Side-chain swaps in a minibinder against the exodeoxyribonuclease 7 small subunit

A phenylalanine sat among the leucines and isoleucines of the helical site studied here, a long greasy surface dotted with glutamates. The target was the exodeoxyribonuclease 7 small subunit from Dialister micraerophilus, and the binder was a 65-residue miniprotein with two helices. All structures and effects on binding were computed, and none was tested by experiment.

Target sequence: MSQKSNSFENEIKKLENSVNNIENKNLSIEEMLVEFKSGTIAAKKCLEILNDAESQIKLISEEIDNILEESVNDDRKYFERKKESDQ

Starting binder: MKKKKKKKKLKKVDKWIKKNKGYRKKIIKRLKKLLKNADDESLKYDPTESEDLYEDAIKQLEKVL

This is the structural model for those sequences.
Amino acid sequence: MSQKSNSFENEIKKLENSVNNIENKNLSIEEMLVEFKSGTIAAKKCLEILNDAESQIKLISEEIDNILEESVNDDRKYFERKKESDQ
Amino acid sequence: MKKKKKKKKLKKVDKWIKKNKGYRKKIIKRLKKLLKNADDESLKYDPTESEDLYEDAIKQLEKVL
């Protein structure tokens, strides 16, 4: 898992290079297809890194919520008693 | 209850999600430009084989969007 900033930035650079190289329009069709494939692979890797980061953030947030719910279970027993006495 | 601490942590999560969405939008924008450039070049040719590569690349990218 080497998704630290260097890997992501390298893939962004590869994507930008592919965009620029095809735009120059000096490429043969075969060369253009090679650049297109290279650029789409780089974009896929960038998106995979971003998806993995988002999933890790969501997992951490869910774990924190679960820990807080365990504390609420103890408060729930207390809250249940208080709710009855208020009525 | 630790509502203040939970709200502060949720703000950090939201900030990270917004930053991630910003990067995602940038990558998608550059990818759309790549597709447009490749599509413009392919109009000069009539290649059925290049169309298959084009479709496969799009399907792969849809899986990560």

Each design was made from the best one so far, called the reference, and ranked against it on predicted binding. Swap positions always refer to the binder.

1. The first design swapped N to T at position 20 and R to L at position 30, both in helix 1. N20 had touched target L50 and hydrogen-bonded to its backbone, while R30 had rested on target L15 and E16, forming a salt bridge with the latter. The design ranked about level with the reference and was not kept. T20 lost the hydrogen bond but lay against target L50 and E54, and L30 preserved the packing. Binder K26 now paired with target E16, which may have made up for the missing arginine.

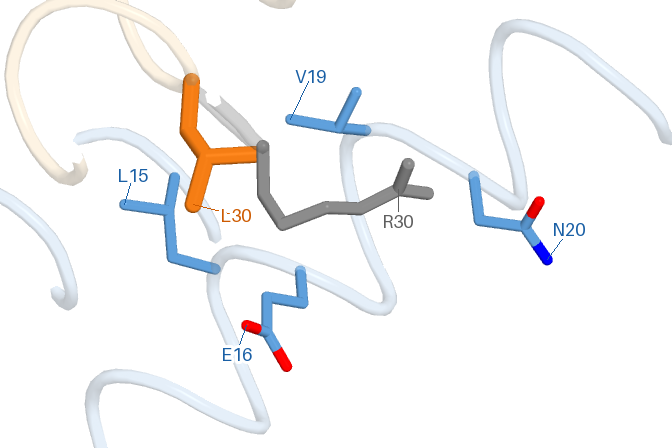
R to L at position 30 beside target L15, E16 and V19, with the old side chain gray, the new one orange and target residues blue. Each close-up shows one of several predicted models, with close polar atoms joined by dashes; some don't hold up in repeat predictions, and the text doesn't count them.

2. Next came N to H at position 20 and Y to E at position 45. N20 had held the backbone of target L50, and Y45 had leaned on target I29. This pair ranked far worse, and the model could not place the binder reliably. Histidine may have been too bulky, or glutamate unwelcome beside a hydrophobic side chain, but the two effects could not be separated.

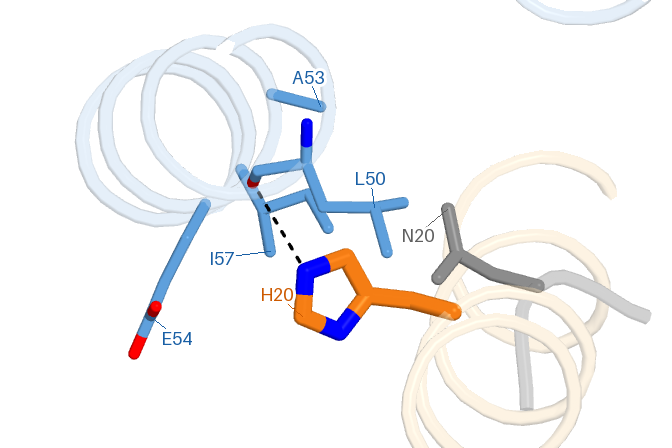
N to H at position 20, with target L50, A53, E54 and I57.

3. A single swap, K to R at position 33, altered a helix 1 residue that had lain against target V19. The result ranked worse, with no dependable bound structure. Since the positive charge was retained, the broad, flat tip of arginine may have fitted less well than the slimmer lysine.

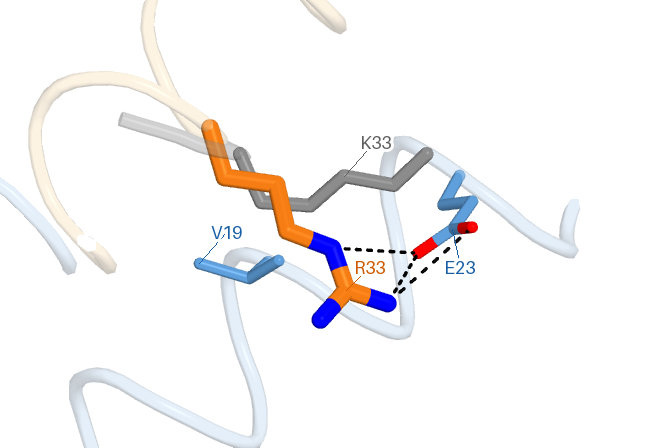
K to R at position 33, near target V19 and E23.

4. The swap Y to D at position 23 replaced a ring that had covered target L50. It ranked worse, and the binder's placement became uncertain. Aspartate is short and negatively charged, so it probably offered the leucine little surface and may have been repelled by the target's glutamates.

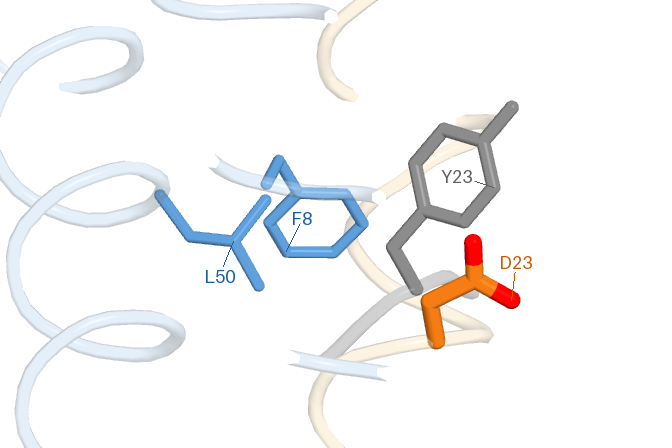
Y to D at position 23, with target F8 and L50.

5. The lysine against target V19 was changed again, this time K to Y at position 33. The design ranked far worse and yielded no trustworthy complex. Together with the arginine result, this suggested that the spot suited a narrow, flexible, positive side chain. Tyrosine both added bulk and removed the charge near target E23.

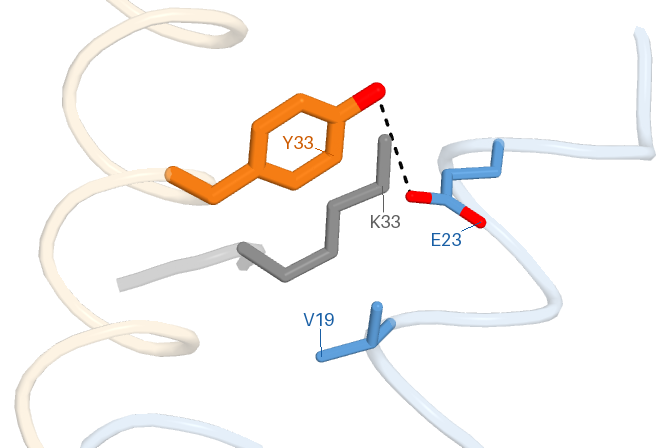
K to Y at position 33, near target V19 and E23.

6. Four swaps were combined: V to W at position 13, I to Y at position 27, A to Y at position 38 and Y to L at position 45. V13 had touched target S61, and I27 had nestled among target I12, L15, A43, C46 and L47. A38 had faced target F36, and Y45 had met target I29. The combination ranked far worse, without a credible docking arrangement. Three large rings replacing smaller side chains plausibly crowded the interface, though no one swap could be blamed.

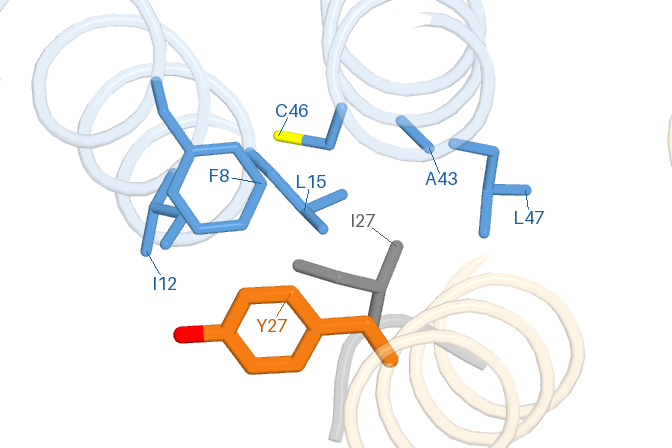
I to Y at position 27, with the variant laid onto the earlier design's pose among target F8, I12, L15, A43, C46 and L47.

7. The swap L to I at position 34 changed a helix 1 residue seated among target S18, V19, F36, G39 and T40. Although the two side chains are isomers, the design ranked far worse, and its position on the target was unresolved. Isoleucine branches next to the backbone, whereas leucine branches one carbon farther out. That shape may be needed to reach the hollow left by the target's glycine.

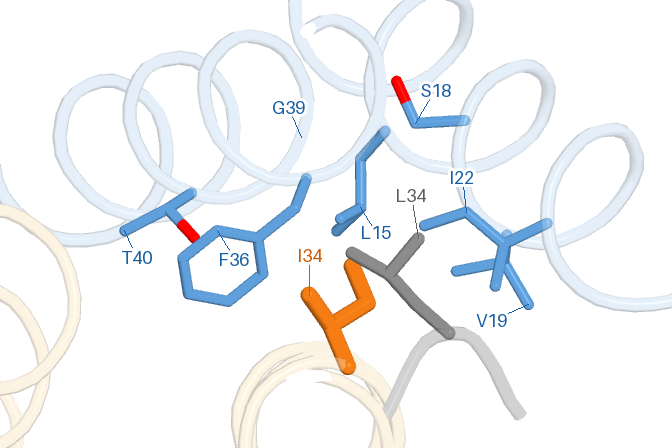
L to I at position 34, surrounded by target L15, S18, V19, I22, F36, G39 and T40.

8. This design paired L to N at position 10 with A to D at position 57. L10 had only grazed target S61, while A57, in helix 2, had sat against target F36 and T40. A far worse ranking followed, and no reliable complex emerged. Burying a carboxylate against phenylalanine seemed the likelier cause, but asparagine, a poor helix former, could have contributed.

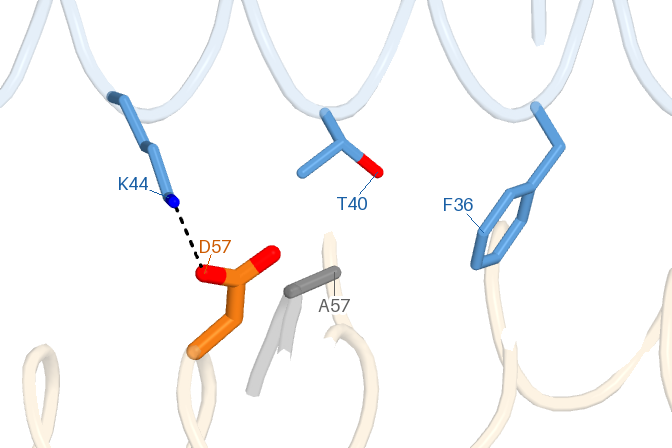
A to D at position 57, with target F36, T40 and K44.

9. The swap L to A at position 34 shortened the side chain lodged between target V19, F36 and G39. It ranked far worse, again leaving the bound arrangement in doubt. Alanine presumably left the hollow empty. Taken with the isoleucine result, this implied that both the size and the shape of leucine mattered.

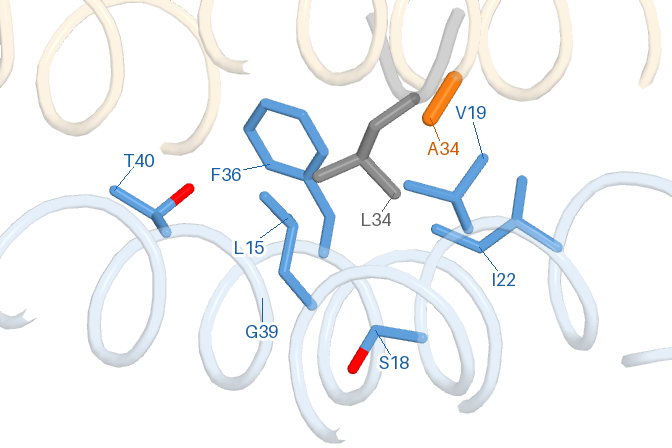
L to A at position 34, surrounded by target L15, S18, V19, I22, F36, G39 and T40.

10. The neighboring leucine, which had also touched target F36, was swapped L to G at position 35. The ranking was essentially unchanged, and the reference stayed. G35 scarcely reached the ring, and binder A57 lost target T40, while binder K6 and L10 picked up target I67 and I64, respectively. L35 thus appeared much more dispensable than L34.

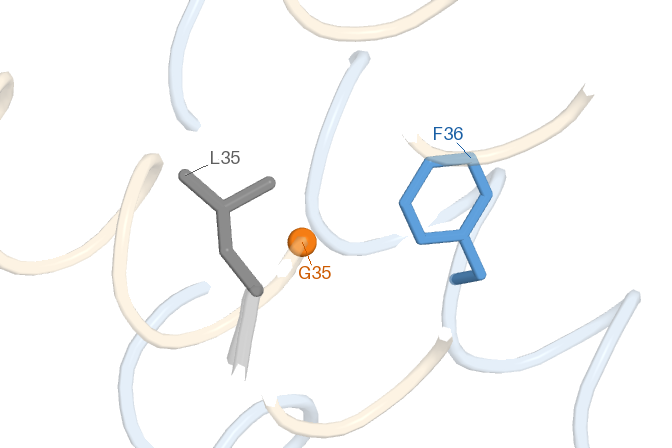
L to G at position 35, beside target F36.

11. Another design combined Y to H at position 23, L to E at position 35, Y to N at position 54 and Q to K at position 60. Y23 had covered target L50, L35 and Y54 had flanked target F36, and Q60 had brushed target K44. It ranked worse, and the model settled on no convincing placement. Making the surroundings of the phenylalanine more polar may have been costly, although the swaps were not tested singly.

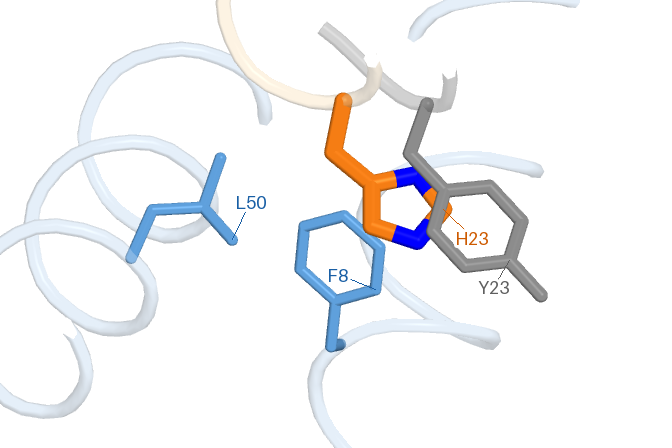
Y to H at position 23, with target F8 and L50.

12. The swap W to A at position 16 removed a large helix 1 ring that had rested on target I57. This design ranked better and became the reference. A16 still touched that isoleucine, and binder K6, L10 and R24 gained contact with target I67, I64 and L50, respectively. The smaller, helix-favoring residue may have let this stretch settle more snugly.

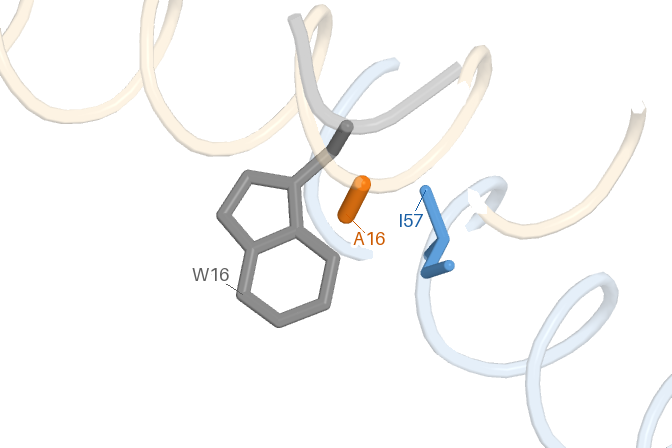
W to A at position 16, against target I57.

13. On the A16 background came R to K at position 24, S to E at position 50, L to F at position 53 and L to I at position 65. R24 had touched target L50, hydrogen-bonded to target N51 and paired with target E54. S50 had skimmed target L33, L53 had met target L33, F36 and K37, and L65 had lain on target L47. The set ranked worse. K24 preserved the polar bonds, but E50 made no lasting contact, F53 lost target K37, and I65 almost left target L47. Looser packing in and around helix 2 was a possible explanation.

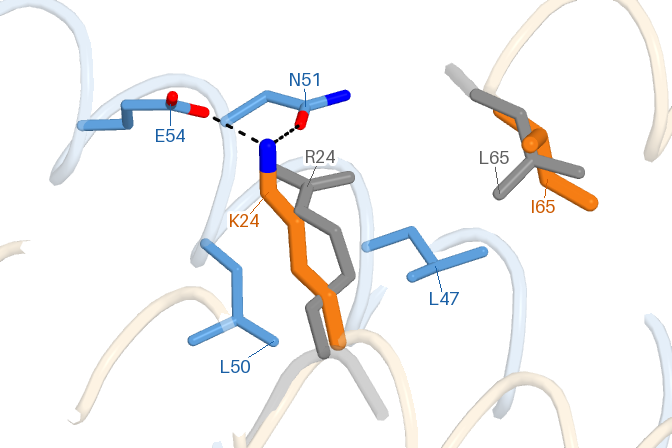
R to K at position 24 and L to I at position 65, with target L47, L50, N51 and E54.

14. The next swaps were K to P at position 2, Y to R at position 23, K to R at position 26 and I to T at position 27. Neither lysine had made steady contact. In the reference, Y23 had touched target F8 and L50, and I27 had sat among target I12, L15, A43, C46 and L47. Ranking better, the design became the reference with all four swaps. R23 kept the tyrosine's packing and added a salt bridge to target E9. R26 paired with target E9 and E16 and lay along target I12, while binder R30 lost its bridge to that E16. T27 retained target I12, C46 and L47, and P2 stayed clear. Arginine can cover hydrophobic surface with its stem and reach an acid with its tip, which may explain the gain, though no swap was isolated.

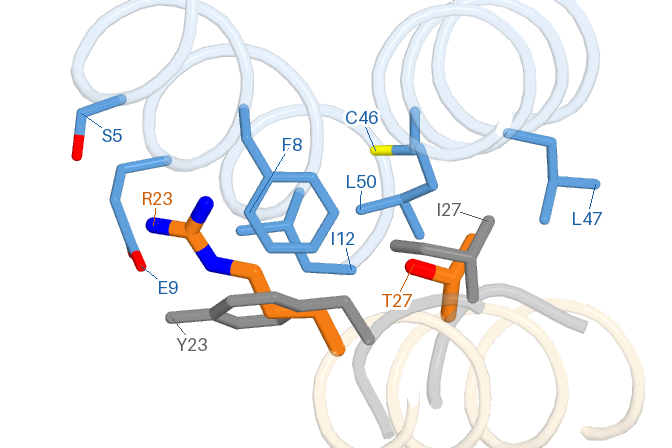
I to T at position 27 and Y to R at position 23, with target F8, E9, I12, C46, L47 and L50.

15. This design carried R to I at position 26, Y to L at position 45, E to I at position 49 and Q to Y at position 60. R26 had bridged target E9 and E16 and touched target I12. Y45 had met target S28, I29 and M32 and hydrogen-bonded to the backbone of target L27. E49 and Q60 had only brushed target I29 and K44, respectively. It ranked worse than the reference. The binder shifted, I26 and L45 made no steady contact, and I49 remained marginal. Y60 reached target T40 and binder K7 paired with target D65, but these gains apparently did not offset the lost polar bonds, including that of binder N20.

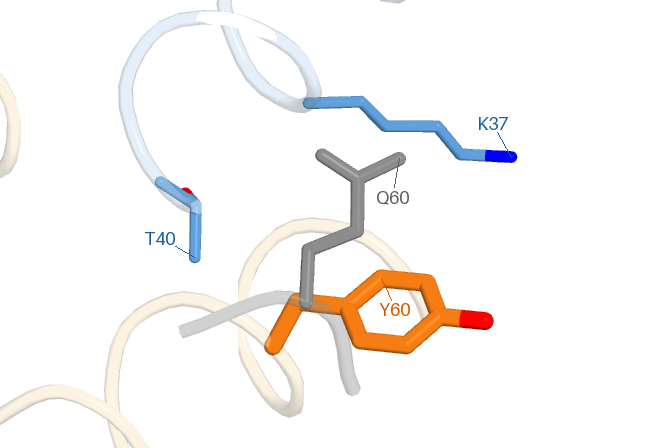
Q to Y at position 60, with the old binder laid onto the new pose beside target K37 and T40.

16. The swaps E to I at position 41 and D to N at position 52 removed two negative charges. E41, in helix 1, had touched target I22, while the loop residue D52 had no lasting partner. The design ranked better, and both swaps were kept. I41 settled among target I22, M32, L33 and F36, and binder K44, Y45 and Q60 gained target I29, L33 and T40, respectively. Binder L31 and L34 gave up some packing, and N52 stayed off the target. A hydrophobic side chain in this greasy patch was the likely benefit, although reduced negative charge could also have helped.

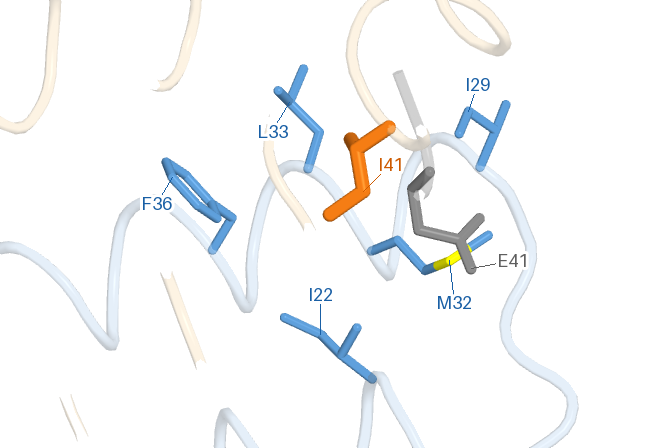
E to I at position 41, with the old binder laid onto the new pose among target I22, I29, M32, L33 and F36.

Design 16 was the best overall. It ranked far better than the start, and its interface was predicted with confidence. It carried P2, A16, R23, R26, T27, I41 and N52.

Final binder: MPKKKKKKKLKKVDKAIKKNKGRRKRTIKRLKKLLKNADDISLKYDPTESENLYEDAIKQLEKVL

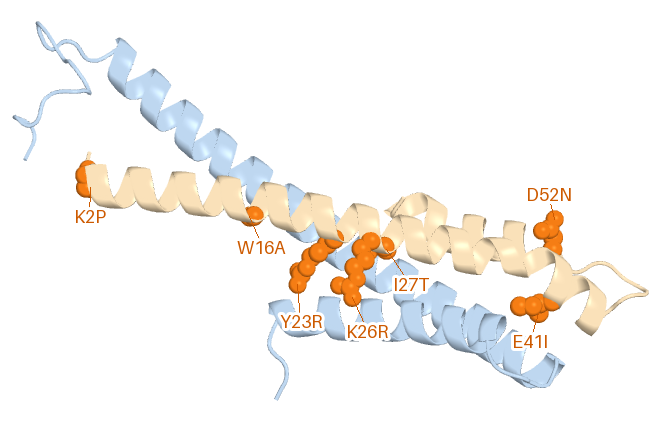
The whole final complex, with the target pale blue, the binder pale orange and the side chains that differ from the start as orange spheres.

For this target, the predictions favored a closely fitted hydrophobic core around target F36. Binder position 34 needed leucine among the residues tried. In the best design it was joined by I41 and L53, with small alanines at 38 and 57, while binder Y45 covered target I29 and L33, and L61, V64 and L65 extended the packing toward target L47. Alanine was preferred to tryptophan at binder position 16, opposite target I57.

Along the acidic edge, the predictions favored long, positive side chains. In the final model, binder R23, R26 and R30 engaged target E9 and E16, R24 paired with target E54, and K33 paired with target E23.

The clearest changes to avoid, from single swaps, were isoleucine or alanine at binder position 34, arginine or tyrosine at 33, and aspartate at 23. Combined swaps gave weaker warnings against large rings at 13, 27 and 38, charged side chains facing target F36, and loss of the tyrosine at 45.